An arginine projects from one of the target's helices, a charged landmark beside a stretch of largely hydrophobic strands. It belongs to subunit F of the V-type ATP synthase from a Thermoprotei archaeon, and our starting point against that protein was a 94-residue minibinder.

The target sequence was: MLVDMLASLAGKFKNKLYSIMAGGILKVVFIGDKDTVTAFRLIGIEGIVVNSPSEMESRLSEVIRERKDVGLILLSDYYATDLMERINELRLKFAIPAITIVPSRRSRGEFKVDYKEVIKSALGLKV

The binder began as: SATIVFKFKPSKLSSLGSLPVPDAKKLPKELRKYVGIAILINFALQAAGDPSDVDFEVDDDDTVYIRLSKEAAEEFEELLEALGLSDLFEVEED

Modelled complex:
């Protein structure tokens, strides 16, 4: 049913459709500072520790290139704000994986959602 | 030229279950909503092809507005349909 509907779509979404169908189950990967990675690992989300923006860019590119099982990448805002031009290039090039910037682990680990701040953070704008 | 406006309320992002990313359910509820909005922003950027060609706004009632050219809106709408997300949005011409 869902597969049949997706298959009837125009050919320009064909690669996205095949990727979704072939993957079946896609993973979340977090890339960021050690403390926040540790928190994500405790809840079963794979984490990659980086210590600089250049290291984050390198590991981000590596995951996109080499990990076909990843559907969502979460990036620590601590490093990601220095990479926004590169992140936006990747967003335009790849619909999957989605790339999302999240607050690093700190005193506000209990998210209170302010949707204006969510949009600013996702775009890499400072609060 | 013509601008198409997609608007939605984040309260309608009850889960990410329409995408095959089951690990997202491990995230706290409010982070899941945050991630859902960020994914929609990513899709709109993909459809626009240039970040300067998409505009985002949130009003005092927490309605999110995504403004796209007519051409980008057609692509965005096709992506939303392919993923079963079209019912999240009201669509109007600006």

All the structures and binding effects we'll discuss came from computer prediction, and none was measured at the bench.

That arginine was the target's R91. The binder's third helix ran past it, lying along target F40, L72, T100 and V102. The binder's second helix and nearby loops met target I25, L26 and I45, while its second and third strands faced the target helix bearing Y115, K116 and I119. A script chose the swaps, always in the binder, and made each round's changes on the running best.

We began with L31M, which gave a poorer predicted binder. The leucine, in the third helix, had nestled against target F40, V102 and F111. With methionine there, the binder could not be placed reliably. Both side chains are hydrophobic, so this pocket may have cared about leucine's branched shape too.

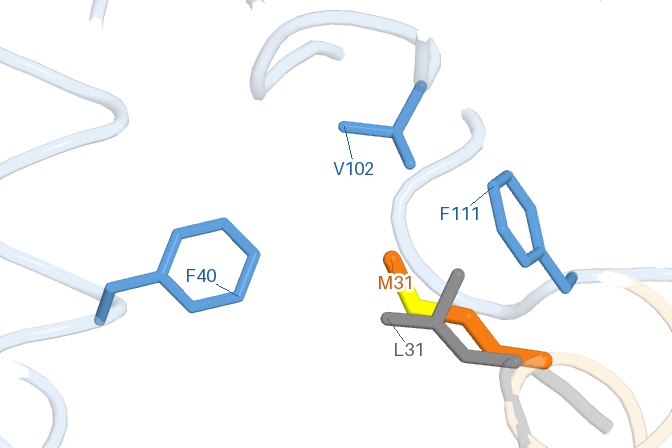
L31M, laid onto the earlier design's pose near target F40, V102 and F111, with the old side chain gray, the new one orange and target residues blue. These views use one predicted model apiece and draw its polar contacts as dashes; the text counts only contacts that most of the models share.

Round two tried K33E, and predicted affinity was essentially unchanged. The lysine, also in the third helix, had only grazed target Y115. Glutamate hydrogen-bonded to that tyrosine, while binder V64 lost touch with target I119. An exposed hydrogen bond competes with water, which may be why it bought so little. We kept the starting design.

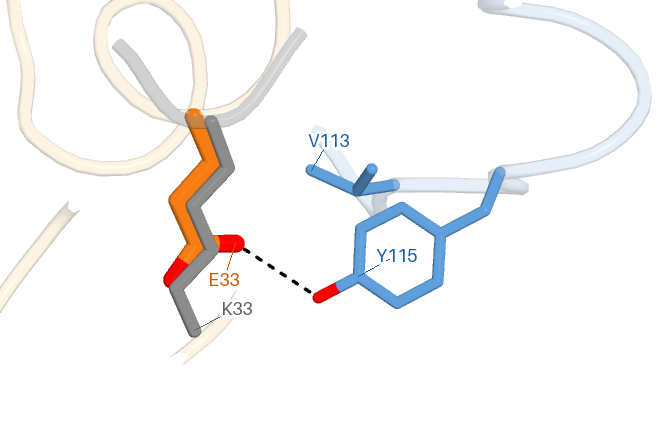
K33E beside target V113 and Y115.

Next came L31E, and predicted binding was weaker. Leucine's contacts with target F40, V102 and F111 gave way to an uncertain binding arrangement. Burying a carboxylate among nonpolar groups is costly, a likely source of trouble here.

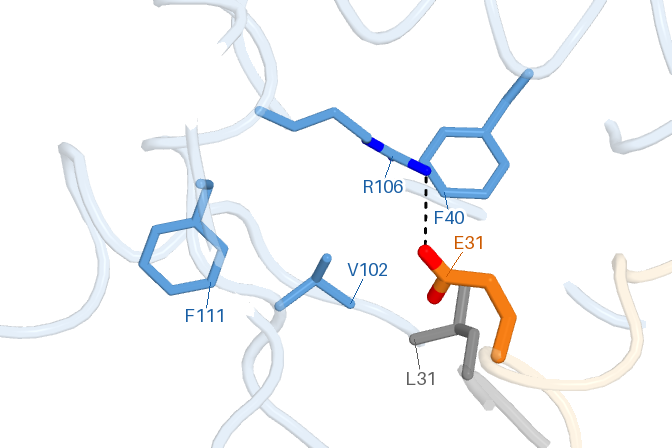
L31E with target F40, V102, R106 and F111.

In round four, E30A was predicted to be damaging. Near the start of the third helix, the glutamate had rested against target F111 and V113, and the alanine variant had no dependable pose. Even a charged side chain has a carbon stem that can cover hydrophobic surface, and alanine was perhaps too short to do so.

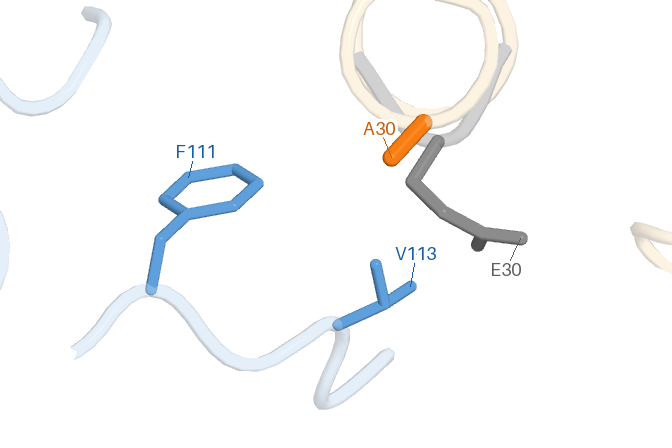
E30A near target F111 and V113.

Round five paired D50Y+V58Q, and the result was expected to be a weaker binder. Binder D50 had brushed target L92 from a loop, and V58, on the second strand, had sat against target Y115, K116 and I119. Where the variant docked was unclear. Either the bulky tyrosine or the longer, polar glutamine could have been responsible.

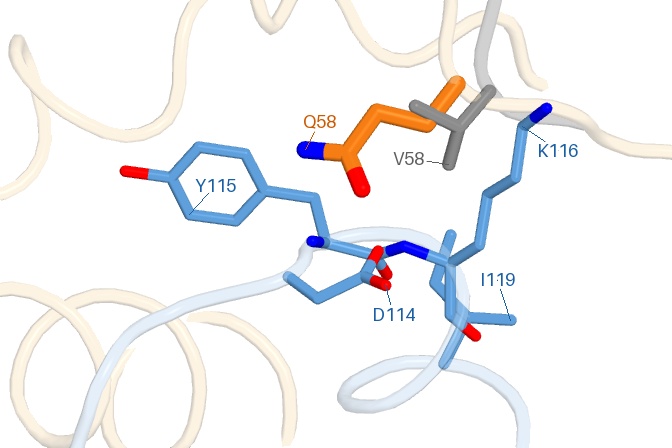
V58Q, laid onto the earlier design's pose, with target D114, Y115, K116 and I119.

With A24M+L27Q+I37M in round six, predicted affinity was lower. In the binder's second helix, A24 had skimmed target V28. The loop residue L27 had covered target F40 and I45, and I37, in the third helix, had met target Y115 and V118. No trustworthy complex emerged. A polar amide at 27 seemed ill suited to those oily neighbours, but the swaps could not be separated.

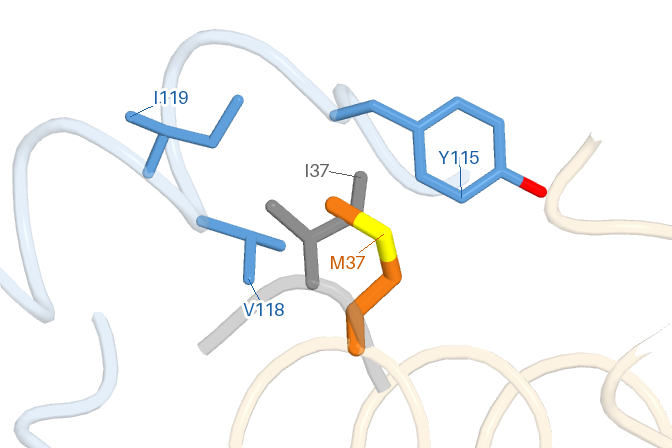
I37M next to target Y115, V118 and I119.

Round seven made A38Q, and predicted binding was far stronger. Midway along the third helix, alanine had touched only target T100. Glutamine kept that contact and reached on to hydrogen-bond with target R91 and the backbone of I101. Its amide can both donate and accept, which plausibly let it tie the arginine to the neighbouring strand. Binder V35 gained target L74 and T100, and binder I39 gained A98, although V58 and V64 came away from target I119. This became the running best.

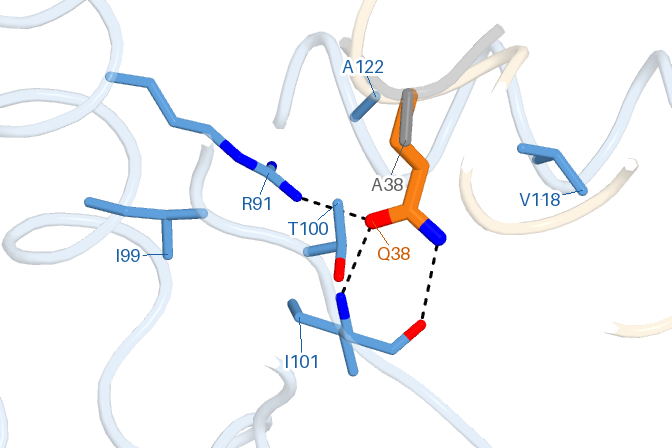
A38Q among target R91, I99, T100, I101, V118 and A122.

E57D, in round eight, was predicted to be tolerated, with no real gain. This second-strand glutamate had no consistent partner on the target, and aspartate merely brushed target I119. Shortening a peripheral side chain while keeping its charge apparently mattered little, and we left the swap behind.

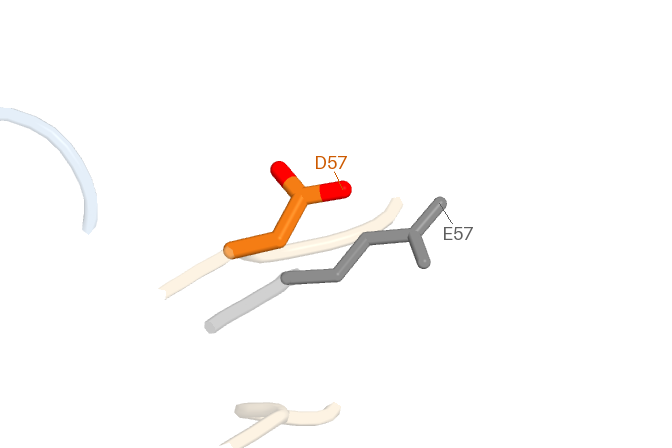
E57D, with no target residue close enough to be drawn.

Round nine's P22N+K26T produced a far poorer predicted binder. Both swaps lay in the second helix. Asparagine kept proline's contact with target I25 and added a backbone-to-backbone hydrogen bond to target L26. Lysine had lain along target I45 and bonded to the backbone of G44, whereas threonine scarcely reached target I43 and I45. Binder V58 regained target I119. Losing lysine's reach was one plausible cause, and losing proline's rigidity another.

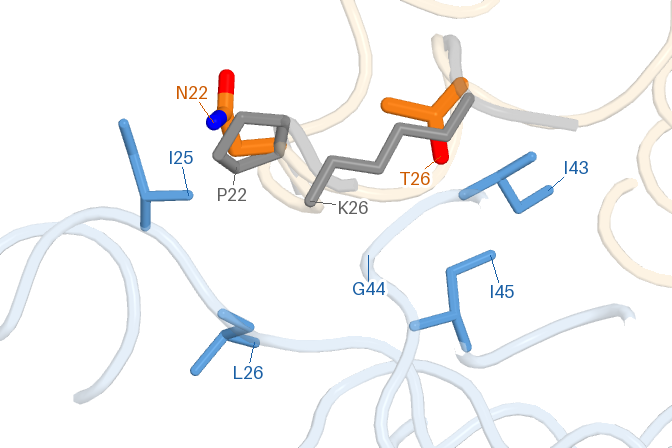
P22N+K26T with target I25, L26, I43, G44 and I45.

For Q46N+D62N, in round ten, predicted affinity was higher. At the far end of the third helix, glutamine had contacted target F13, L92, F94 and A95, bonding to the backbone of R91, L92, F94 and A95. Asparagine retained the F13 and A95 contacts and the bond to L92. On the third strand, residue 62 lost its charge but stayed against target Y115. The contacts did not explain the gain, and neither swap was tested alone. Both joined the running best.

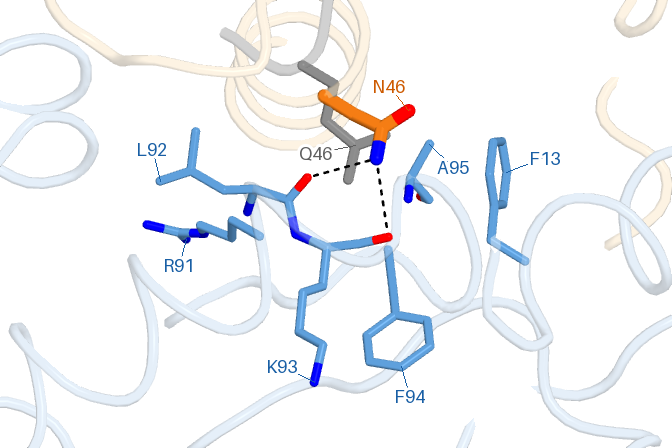
Q46N beside target F13, R91, L92, K93, F94 and A95.

Round eleven brought L31T+L45Q, which was predicted to be damaging. Binder L31 had been against target F40 and V102, and L45, later in the same helix, against target L92 and L123. Threonine just grazed target F111, and glutamine hovered near target N88, R91, L92 and L123. Trading snug hydrophobic contacts for loose polar ones probably outweighed the return of binder V64 to target I119.

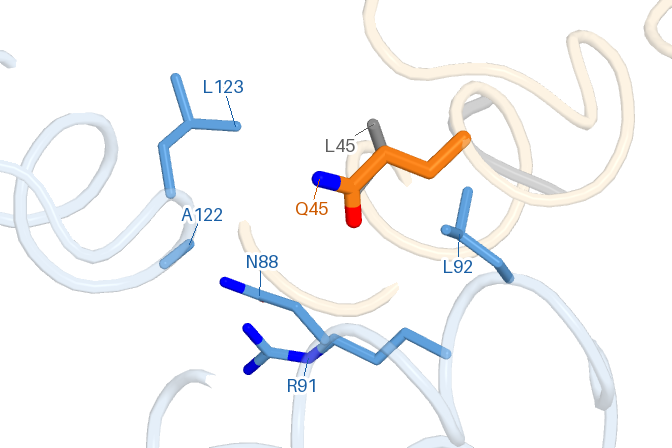
L45Q near target N88, R91, L92, A122 and L123.

In round twelve, Q38G weakened predicted binding. Gone were the hydrogen bonds to target R91 and the I101 backbone, and the firm contact with T100 and V118. Glycine hardly reached target I99 and T100, and the binder also lost contacts with target F13 and I20. Glycine can loosen a helix, but since alanine had also trailed glutamine, the long polar side chain itself seemed to matter.

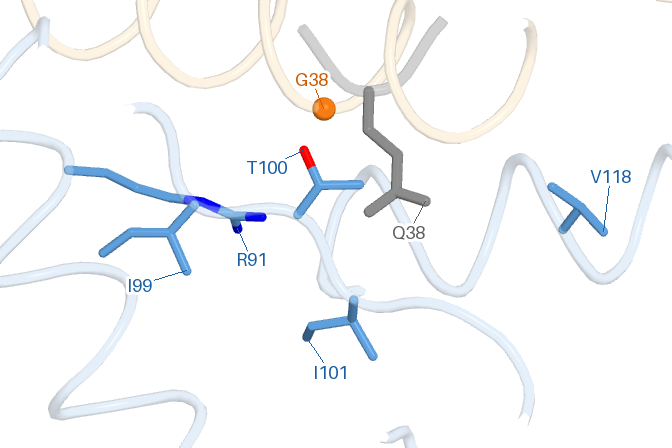
Q38G with target R91, I99, T100, I101 and V118.

Then came V58A, a better predicted binder. By now the valine touched only target K116, yet the smaller alanine met both Y115 and K116. Binder Q38 exchanged target V118 for I101 and A122, and L45 gained target R91, while I41 lost target A122 and N46 lost F13. Less bulk may have let the strand settle closer, which would also fit the earlier setback involving glutamine here. We carried the alanine forward.

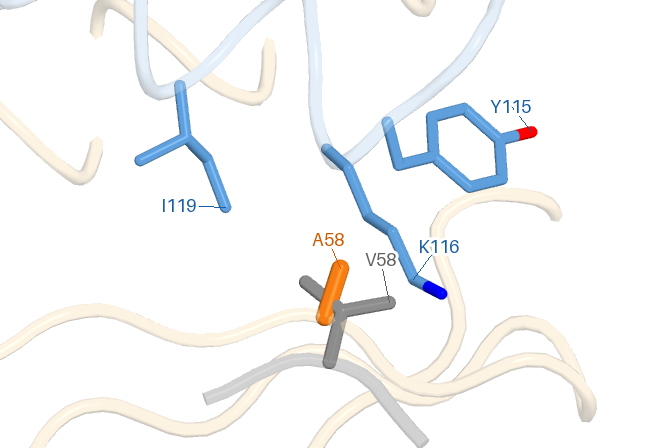
V58A facing target Y115, K116 and I119.

Round fourteen tested V21F, and predicted affinity stayed about level. From the loop before the second helix, valine had touched target L26 and K27. Phenylalanine kept L26, gave up K27 and extended to target G71, L72 and I96. There was evidently room for a ring, but the wider contact brought no clear benefit, and the running best stood.

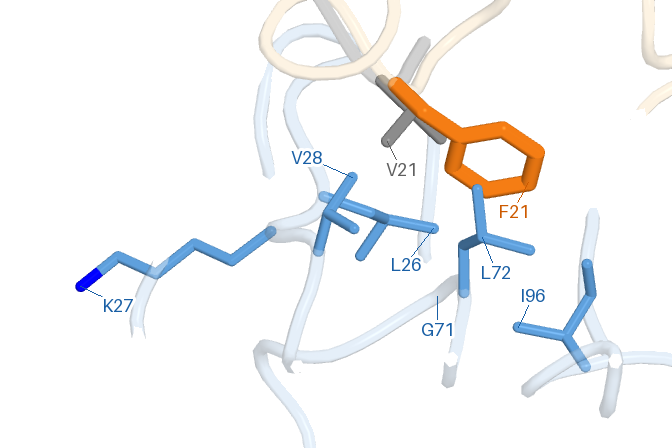
V21F among target L26, K27, V28, G71, L72 and I96.

After L31V+L45E, in round fifteen, predicted binding was much weaker. Valine made no lasting contact where leucine had met target F40, V102 and F111. Glutamate only brushed target L92, where leucine had lain against R91 and L92, and it formed no salt bridge with the arginine. Binder Y34 and Q38 lost contacts too, although I41 and L79 gained some. Valine was probably too short and glutamate too polar, but their shares were unknown.

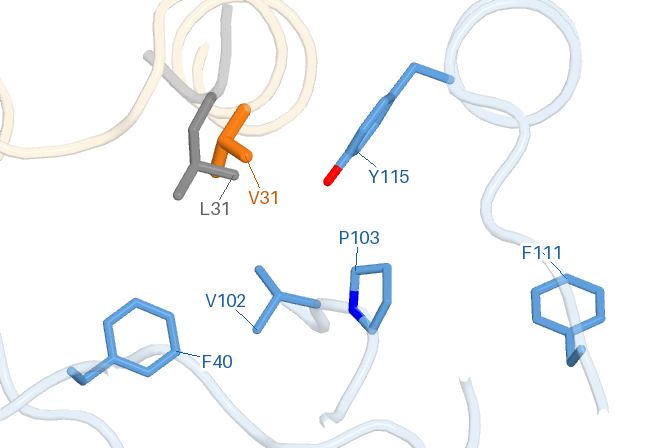
L31V with target F40, V102, P103, F111 and Y115.

Round sixteen combined V21F+Y34Q+F89Y, and this design was expected to be a stronger binder. Phenylalanine 21 again reached target L26, G71 and L72. In the third helix, Y34 had touched target P103 and V118. Glutamine kept V118, picked up F111 and hydrogen-bonded to the backbone of target K112. Loop residue 89 stayed clear of the target in both forms. Binder L13 and E30 engaged target Y115 and L27 reached L74, while binder P10, L31 and I39 lost target Y115, F40 and A98, respectively. V21F alone had been neutral, so Y34Q was a tempting explanation, but it was never isolated. All three swaps entered the running best.

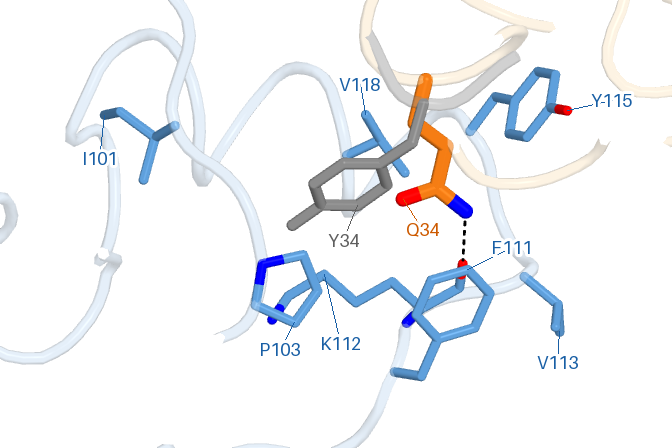
Y34Q amid target I101, P103, F111, K112, V113, Y115 and V118.

Round seventeen's F21K+V35K made predicted affinity far lower. Binder F21 had covered target L26, G71 and L72, and V35, in the third helix, target L72 and L74. With the lysines in place, the docking became unreliable. Putting positive charges onto the same hydrophobic patch was the likely problem.

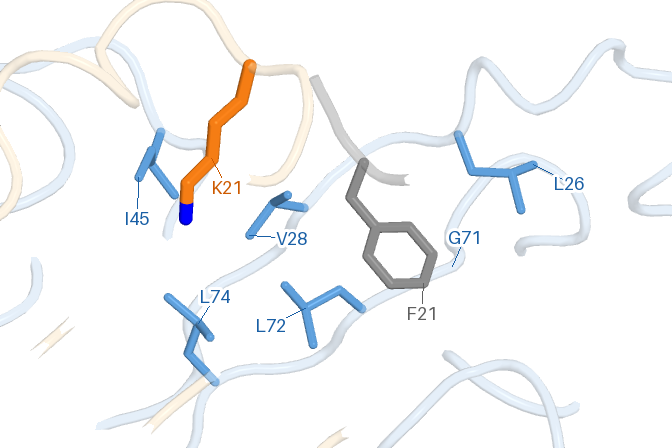
F21K, laid onto the earlier design's pose, with target L26, V28, I45, G71, L72 and L74.

The overall best was therefore the design from round sixteen, carrying V21F+Y34Q+A38Q+Q46N+V58A+D62N+F89Y. It was a far better predicted binder than the start, with a confidently modelled interface.

Its sequence was: SATIVFKFKPSKLSSLGSLPFPDAKKLPKELRKQVGIQILINFALNAAGDPSDVDFEADDDNTVYIRLSKEAAEEFEELLEALGLSDLYEVEED

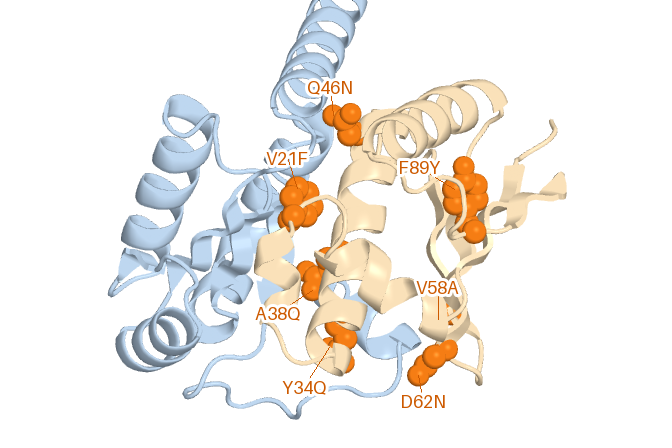
The whole final complex, with the target pale blue, the binder pale orange and the side chains that differ from the start as orange spheres.

So what did this target want? The predictions favored a binder helix that combined hydrophobic packing with amides able to reach the target's backbone. The clearest case was glutamine at binder position 38, linking target R91 and I101. Glutamine at 34 and asparagines at 42, 46 and 62 also bonded to target backbone in the best design, though their separate worth was untested. Leucine at 31, facing target V102, outperformed every design that replaced it. Glutamate beat alanine at 30, beside target F111, and a small alanine suited 58, against target Y115 and K116.

On the less certain evidence of combined swaps, the predictions also favored nonpolar side chains at binder positions 21, 27 and 35, over the patch around target L72 and L74, and leucine at 45, against target L92. They supported keeping binder P22 and K26 as well. What they disfavored was charge or polarity on those hydrophobic patches, and shortening the side chains at 30, 31 or 38, whose reach the interface appeared to need.